# Antibody Fv substitutions against a Desulfovibrionales FeS cluster biogenesis domain-containing protein

The surface covered by this antibody Fv spanned a helix, strands and loops of an FeS cluster biogenesis domain-containing protein from Desulfovibrionales. All structures and effects were computed rather than measured, with each effect drawn from a comparison of predicted interfaces.

Target: MISLTEEARKELEAYFEGKEKTPIRVYLAPGGCSGPRLALALDEPGEDDETSEDNGLTLCINKELAEKVGAVTVGMTHMGFVVESEIPLPSGGNGGGCSSCCGGCGSSGGCH

Starting Fv: VH: QVQLVQSGAEVKKPGASVKVSCKASGYTFTASYMNWVRQAPRQGLEWMGMIYPGKGTTRYAQKFKDRVTMTRDTSTSTVYMELSSLRSEDTAVYYCARIPFFQTGIGFDYWGQGTLVTVSS VL: DIVMTQTPLSLSVTPGQPASISCRSSESLLYSDGVSDLYWYLHKPGQPPQLLIYLASTRYSGVPDRFSGSGSGTDFTLKISRVEAEDVGVYYCMQGKGETPTFGGGTKVEIK

Predicted starting complex, target first:
């Protein structure tokens, strides 16, 4: 469900070195007029979450969000961690048109 | 909290080198990138390069790549920027600035206080 | 490198009046998720730059709500609904999409 690239795993292991490992949440962050974006936070799983284990790291995501985005990959860039999904997120202002978004609805459009 | 404390102002002659330090505290040193940005008098902000303290890997702006070296000391949570072959045009305030890993997309959220480097004959 | 062009170069504003600053990029700053990697900083004399807006439209913690960011792709705007004396300084846009972050030339805002 949630996977890490090798670079992301190494950076998370370095982050937690000498610290108690805290679960990591994939969540939908606000993106202004461009629409929301998947992001990471340090957070405990709850009843509405799915969890994944990767070499002693616990990752969680809201069950409803997981259904909408499919498989999730956490990667690493020069601007920090990035989160990509199997099913692309709809662009801002596209909410009504994405009722059948599996496999076909995820184009990046303009604000309007 | 997060603090980035830089070394003091320096006066140098053309052709010399300068090494500016940036000591980080209040967060895990290896969970961020450290960047250097400068501002010359009456000019805008200019990115010089970055270092990942975890591995010591660097990326430099093309303009500076032959003259800049960035290093770190993980035992003191300190990053260094060394600029060689100084010219009068290198007179500027030099800032360190971090990009945190977990606040994805936040940009440079904390900056050092700045270090004035003056290059004059 | 992505070139960032700001207009105007300076603004002289009566206290309590609005201000508007434009920033244009030479390439689209959109990610695949429809979010633009565009940032606004305020550089006050004698202080380091401070983050105002990230991802084009999201206010940084502690930034007053009179600041708002908008735009997508290549054209962006920072608005100050009612300029106050503490807002004096040079405003910079910055892009984070390219491997080399680049800043606009700056817009000086002063009180007349």
């Amino acid at each position: 469900m949630i996977s890490l690239t090798e670079e992301a795993r190494k950076e998370l292991e370095a982050y937690f070195e000498g610290k108690e490992k805290t679960p990591i949440r994939v969540y939908l962050a606000p993106g202004g007029c461009s629409g929301p974006r998947l992001a990471l936070a340090l957070d405990e799983p709850g009843e509405d979450d799915e969890t994944s284990e990767d070499n002693g790291l616990t990752l969680c995501i809201n069950k409803e969000l997981a259904e909408k985005v499919g498989a999730v990959t956490v990667g690493m860039t020069h601007m920090g961690f990035v989160v990509e999904s199997e099913i692309p997120l709809p662009s801002g202002g596209n909410g009504g048109g994405c009722s059948s978004c599996c496999g076909g609805c995820g184009s990046s459009g303009g604000c309007h | 909290q997060v603090q980035l404390v830089q070394s003091g102002a320096e006066v140098k002659k053309p052709g010399a080198s300068v090494k500016v330090s940036c000591k980080a505290s209040g967060y895990t040193f290896t969970a961020s990138y450290m960047n250097w940005v400068r501002q010359a008098p009456r000019q805008g902000l200019e990115w010089m390069g970055m270092i990942y303290p975890g591995k010591g890997t660097t990326r430099y702006a093309q303009k500076f790549k032959d003259r800049v070296t960035m290093t770190r000391d993980t035992s003191t949570s300190t990053v260094y920027m060394e600029l060689s072959s100084l010219r009068s045009e290198d007179t500027a305030v030099y800032y360190c600035a971090r990009i945190p890993f977990f606040q994805t997309g936040i940009g440079f959220d904390y900056w050092g206080q700045g270090t004035l480097v003056t290059v004059s004959s | 490198d992505i070139v960032m062009t700001q207009t105007p170069l300076s603004l002289s504003v009566t206290p309590g009046q609005p201000a508007s600053i434009s920033c244009r990029s030479s390439e689209s700053l959109l990610y695949s998720d429809g979010v633009s990697d565009l940032y606004w900083y305020l550089h006050k004399p004698g202080q380091p730059p401070q983050l105002l807006i990230y991802l084009a439209s999201t206010r940084y913690s502690g930034v007053p709500d009179r600041f708002s960011g908008s735009g997508s792709g290549t054209d962006f705007t920072l608005k100050i609904s009612r300029v106050e004396a503490e807002d004096v300084g040079v405003y910079y846009c910055m892009q984070g999409k390219g491997e080399t972050p680049t800043f606009g030339g700056g817009t000086k805002v002063e009180i007349k």

Binder residues carry H: for the heavy chain or L: for the light chain, and target residues have no prefix. Numbering is sequential along each chain, not by an antibody scheme. Each candidate was made from the parent sequence, the best design at that point.

## Candidate 1: H:G54→Y

The predicted effect of H:G54→Y on binding, judged against the parent sequence, was a reduction. This CDR-H2 glycine had no steady target contact, and the tyrosine variant could not be placed reliably, so the contacts left the loss unexplained.

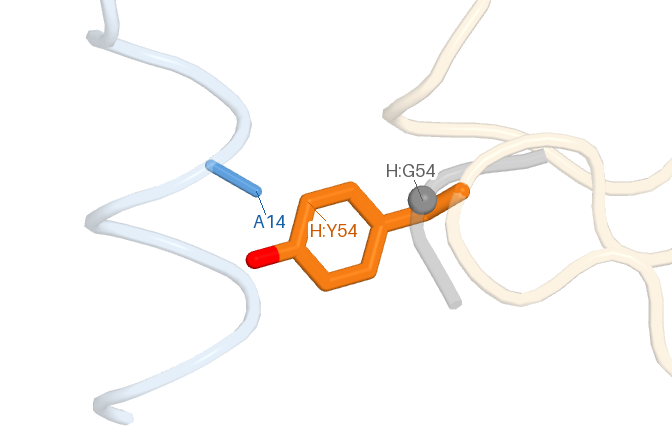
H:G54→Y beside A14, with the old side chain gray, the new one orange and the target blue. Each close-up shows one of several predicted models, with close polar atoms joined by dashes; a bond that most other predictions lack is treated as absent in the text.

## Candidate 2: H:F101→V

H:F101→V lowered the binder's modelled affinity. The CDR-H3 phenylalanine had rested against M76 and F81, whereas the variant had no dependable pose. Valine is also hydrophobic, but was probably too short to fill the ring's space.

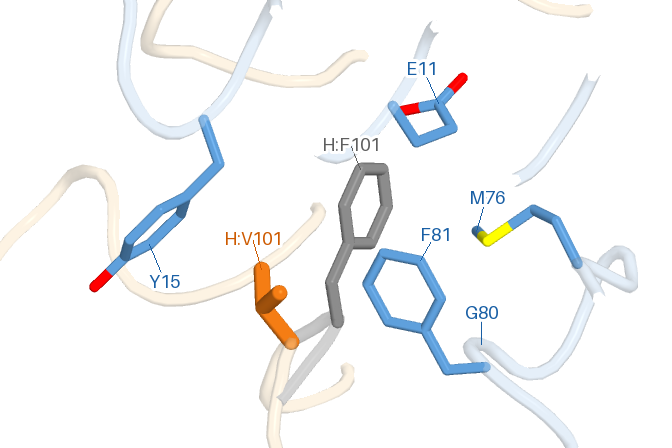
H:F101→V among E11, Y15, M76, G80 and F81.

## Candidate 3: H:Q103→G

The H:Q103→G variant's expected affinity sank below that of the parent sequence. The glutamine had no lasting target contact, and the variant's placement was uncertain. Glycine may have loosened CDR-H3 in this background, though the contacts offered no explanation.

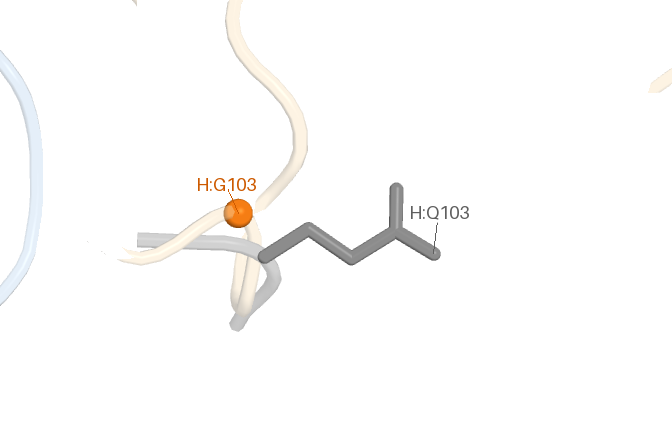
H:Q103→G, with no target residue near enough to draw.

## Candidate 4: H:F102→L, L:Y31→R, L:V35→Y, L:G96→S

The computed effect of combining H:F102→L, L:Y31→R, L:V35→Y and L:G96→S was weaker binding. In CDR-H3, H:F102 had nestled among L12, Y15, L42 and F81. L:Y31 and L:V35 in CDR-L1 had leaned on R37, while L:G96 in CDR-L3 had grazed H78 and M79.

No reliable pose emerged. An arginine near R37 could have been repelled, but no single substitution could be blamed.

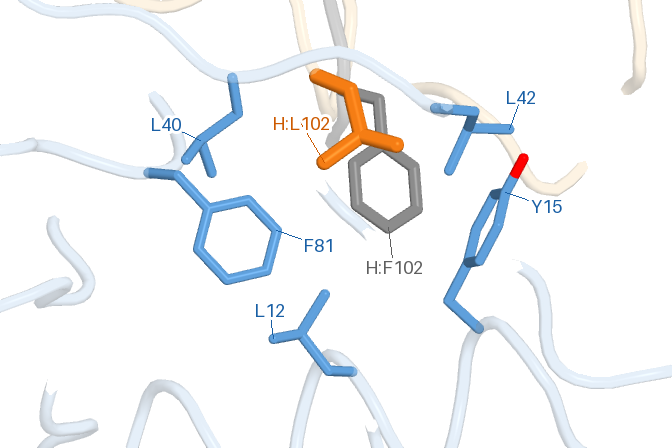
H:F102→L among L12, Y15, L40, L42 and F81.

## Candidate 5: H:F102→V

H:F102→V lowered predicted affinity. The model no longer placed the binder with confidence. A small, branched side chain probably could not span the hydrophobic patch of L12, Y15, L42 and F81 as phenylalanine had.

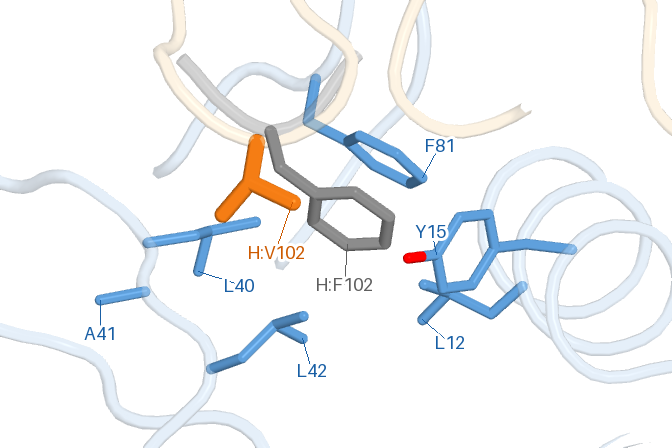
H:F102→V among L12, Y15, L40, A41, L42 and F81.

## Candidate 6: H:T28→W, H:A31→M, H:Y33→F, H:P100→Y

With H:T28→W, H:A31→M, H:Y33→F and H:P100→Y, expected affinity fell far below that of the parent sequence. In CDR-H1, H:T28 and H:A31 had lain against Y15, and H:Y33 against M76 and H78. H:P100 had no steady contact but may have shaped CDR-H3.

The variant's pose was unresolved, leaving crowding near Y15 and a distorted loop as possible causes. The starting Fv remained the parent sequence.

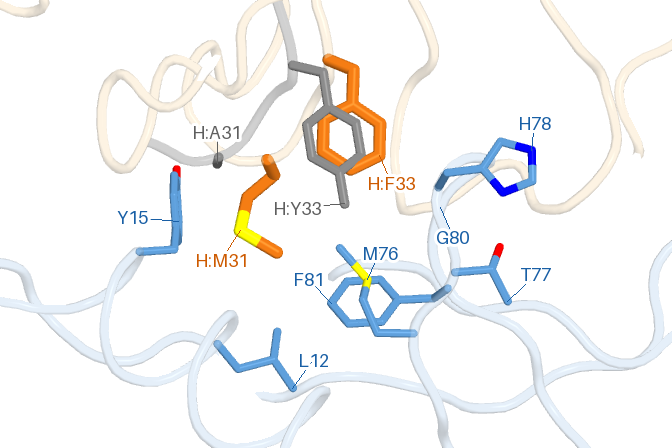
H:Y33→F and H:A31→M with target residues including Y15, M76 and H78.

## Candidate 7: H:Y52→H

Judged against the parent sequence, the predicted effect of H:Y52→H on binding was an improvement. The CDR-H2 tyrosine had only brushed E11 and A14 on the helix. Histidine packed against E11 and hydrogen-bonded to it, while H:F101 gained a backbone-to-backbone hydrogen bond with F81. The smaller ring probably set a donor at a better distance from the carboxylate. The substitution was carried forward.

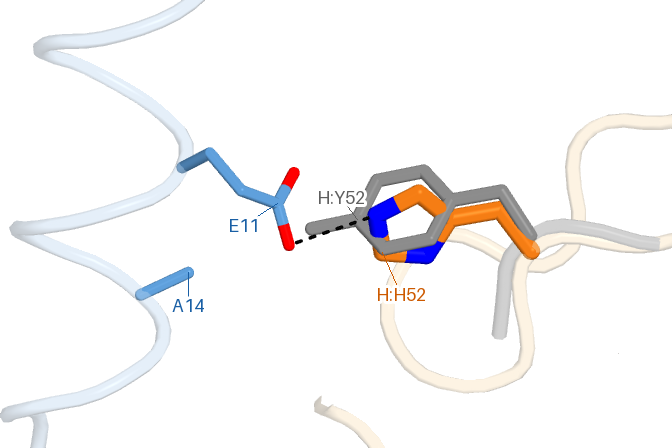
H:Y52→H beside E11 and A14.

## Candidate 8: H:F102→L

On its own, H:F102→L lowered modelled affinity. Leucine still met Y15, L42 and F81 but exchanged L12 for L40, and H:Y33 lost its packing against T77. Together with the valine result, this suggested that the patch preferred a broad aromatic ring to a smaller aliphatic group. Phenylalanine stayed.

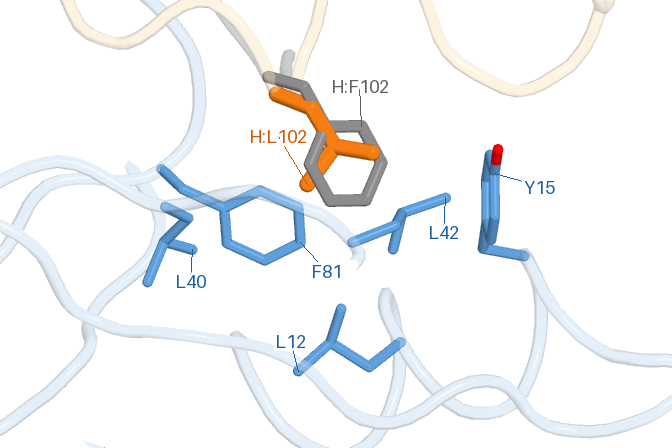
H:F102→L surrounded by L12, Y15, L40, L42 and F81.

## Candidate 9: L:S32→N

The L:S32→N variant's expected affinity stayed about level with that of the parent sequence. The CDR-L1 serine had scarcely reached E84, whereas asparagine hydrogen-bonded to it. The new bond may only have repaid the cost of removing water from both groups. The parent sequence was unchanged.

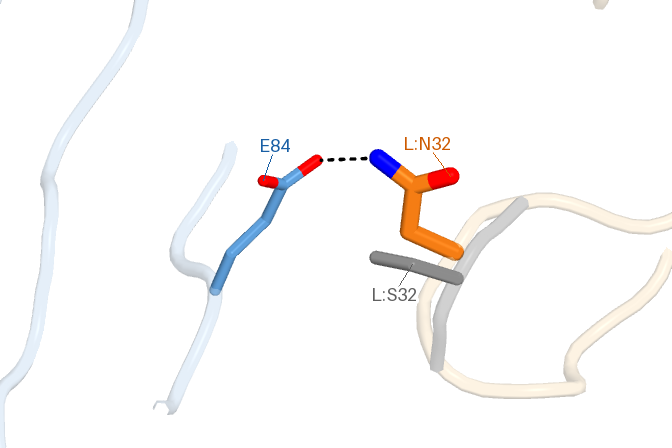
L:S32→N beside E84.

## Candidate 10: H:T28→W, H:Y33→H, H:G105→I, L:M94→Y

The computed effect of H:T28→W, H:Y33→H, H:G105→I and L:M94→Y on binding was a large reduction. H:Y33 had covered M76, T77 and H78 and hydrogen-bonded to the T77 backbone. The others had made glancing contacts: H:T28 with Y15 and K19, H:G105 with R37 and M79, and L:M94 with M79.

The variant gave no trustworthy pose and was set aside. Loss of the tyrosine or added bulk elsewhere could each have contributed.

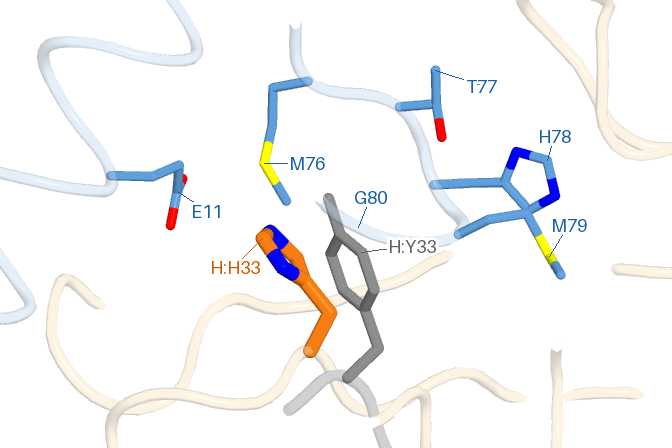
H:Y33→H near E11, M76, T77, H78, M79 and G80.

## Candidate 11: H:T104→V

H:T104→V raised predicted affinity. The CDR-H3 threonine had hydrogen-bonded to the F81 backbone, while valine instead packed against A39, L40 and F81. Valine has nearly the same shape, with a methyl replacing the hydroxyl, so nonpolar contact with these strands apparently outweighed the lost bond. The substitution joined the parent sequence.

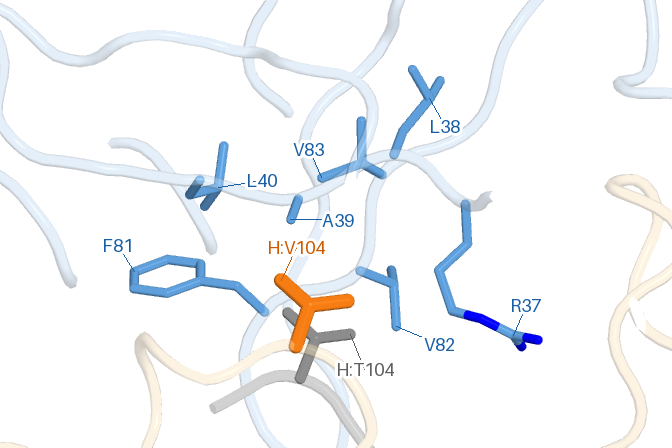
H:T104→V with target residues including A39, L40, F81, V82 and V83.

## Candidate 12: H:H52→K, H:G54→Y, H:Q103→G, L:S32→N

With H:H52→K, H:G54→Y, H:Q103→G and L:S32→N, expected affinity rose far above that of the parent sequence. H:K52 kept the packing against E11 and replaced histidine's hydrogen bond with a salt bridge. Where glycine had made no steady contact, H:Y54 hydrogen-bonded to E11 and lay across E11, A14 and Y15. H:G103 skimmed F81, and L:N32 added packing to an E84 hydrogen bond that serine had by then also formed.

The pose shifted. H:T30 gained a hydrogen bond to K19, and H:R59 gained one to the H78 backbone. H:Y33 moved onto G80, giving up its packing with M76 and H78 and its bond to the T77 backbone.

Tried singly in earlier backgrounds, H:G54→Y and H:Q103→G had ranked worse and L:S32→N about the same. Their value may have depended on the new neighbours and pose, and no individual substitution could be credited. All four were carried forward.

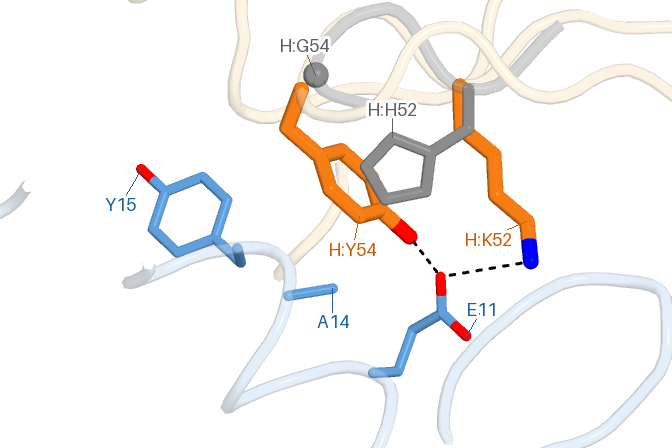
H:G54→Y and H:H52→K beside E11, A14 and Y15, with the old binder laid onto the new pose.

## Candidate 13: H:Y54→N, H:G105→D, L:R59→Q, L:G98→R

The predicted effect of H:Y54→N, H:G105→D, L:R59→Q and L:G98→R was much weaker binding. H:N54 kept only A14 of the tyrosine's partners, and L:Q59 in CDR-L2 lost faint contacts with C33, C102 and G103. In place of the glycines' marginal contacts, H:D105 formed a salt bridge with R37 and packed against M79, while the L:R98 backbone hydrogen-bonded to H78.

The binder shifted again. H:Y33 left G80 for M76 and H78 and hydrogen-bonded to E11, but H:K55 lost its salt bridge to E11 and H:R59 its bond to the H78 backbone. Losses along the helix plausibly outweighed the new polar contacts, though the causes were not separated. None of these substitutions was kept.

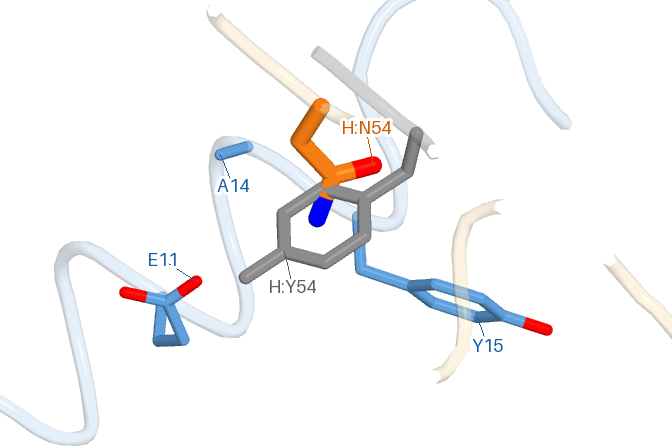
H:Y54→N beside E11, A14 and Y15.

## Candidate 14: H:K55→H, H:F101→W, H:F102→V, L:E99→L

Together, H:K55→H, H:F101→W, H:F102→V and L:E99→L sharply lowered modelled affinity. H:K55 had formed a salt bridge with E11, and L:E99 had rested on H78. H:F101 had packed against E11, L12, Y15 and F81, and H:F102 against Y15, I24 and L42.

The variant could not be positioned reliably and was dropped. H:F102→V had already been unfavorable alone, and removing a positive charge near E11 or enlarging H:F101 may have added to the loss.

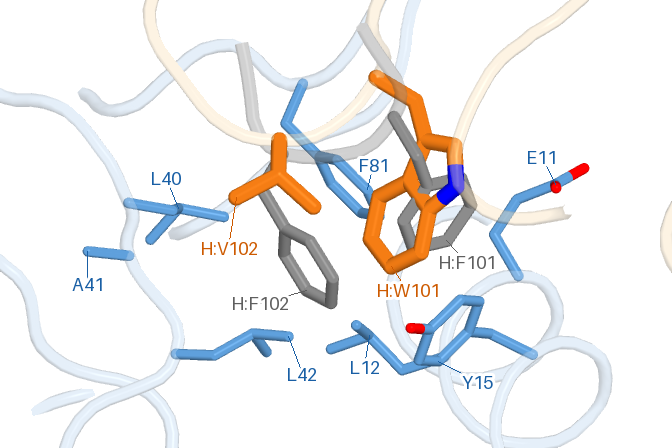
H:F101→W and H:F102→V with target residues including E11, L12, Y15, L42 and F81.

## The resulting design

Candidate 12 was the best overall, with a confidently predicted interface that ranked far above the start. It carried H:Y52→K, H:G54→Y, H:Q103→G, H:T104→V and L:S32→N.

Final Fv: VH: QVQLVQSGAEVKKPGASVKVSCKASGYTFTASYMNWVRQAPRQGLEWMGMIKPYKGTTRYAQKFKDRVTMTRDTSTSTVYMELSSLRSEDTAVYYCARIPFFGVGIGFDYWGQGTLVTVSS VL: DIVMTQTPLSLSVTPGQPASISCRSSESLLYNDGVSDLYWYLHKPGQPPQLLIYLASTRYSGVPDRFSGSGSGTDFTLKISRVEAEDVGVYYCMQGKGETPTFGGGTKVEIK

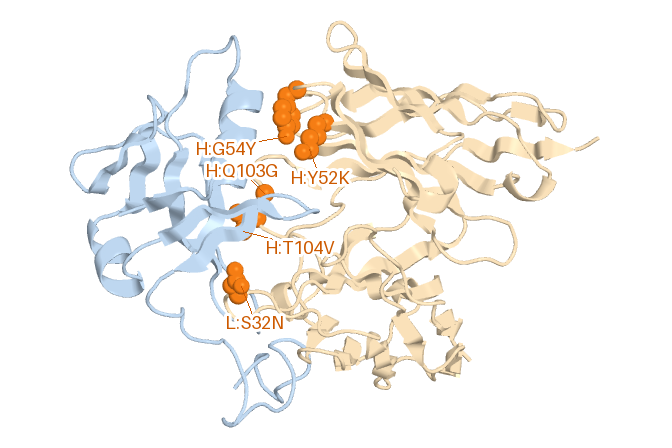
The whole final complex, with the target pale blue, the binder pale orange and side chains that differ from the start as orange spheres.

The predictions favored a hydrophobic CDR-H3 against the target's helix and strands: phenylalanines at H:101 and H:102 around Y15, F81 and nearby aliphatic residues, and valine at H:104 against A39 and L40. In CDR-H2 they favored hydrogen-bond donors and positive charge around E11, best supplied by H:K52 and H:K55 together with H:Y54, whose ring also covered A14 and Y15. H:I99 and H:F108 packed against M79 but were never varied.

The predictions disfavored smaller aliphatic residues at H:101 or H:102, and combinations that replaced H:Y33 while adding bulk elsewhere. An added polar contact with E84 or R37 did not ensure a gain, and H:Y54 and H:G103 were favored only as part of a combination.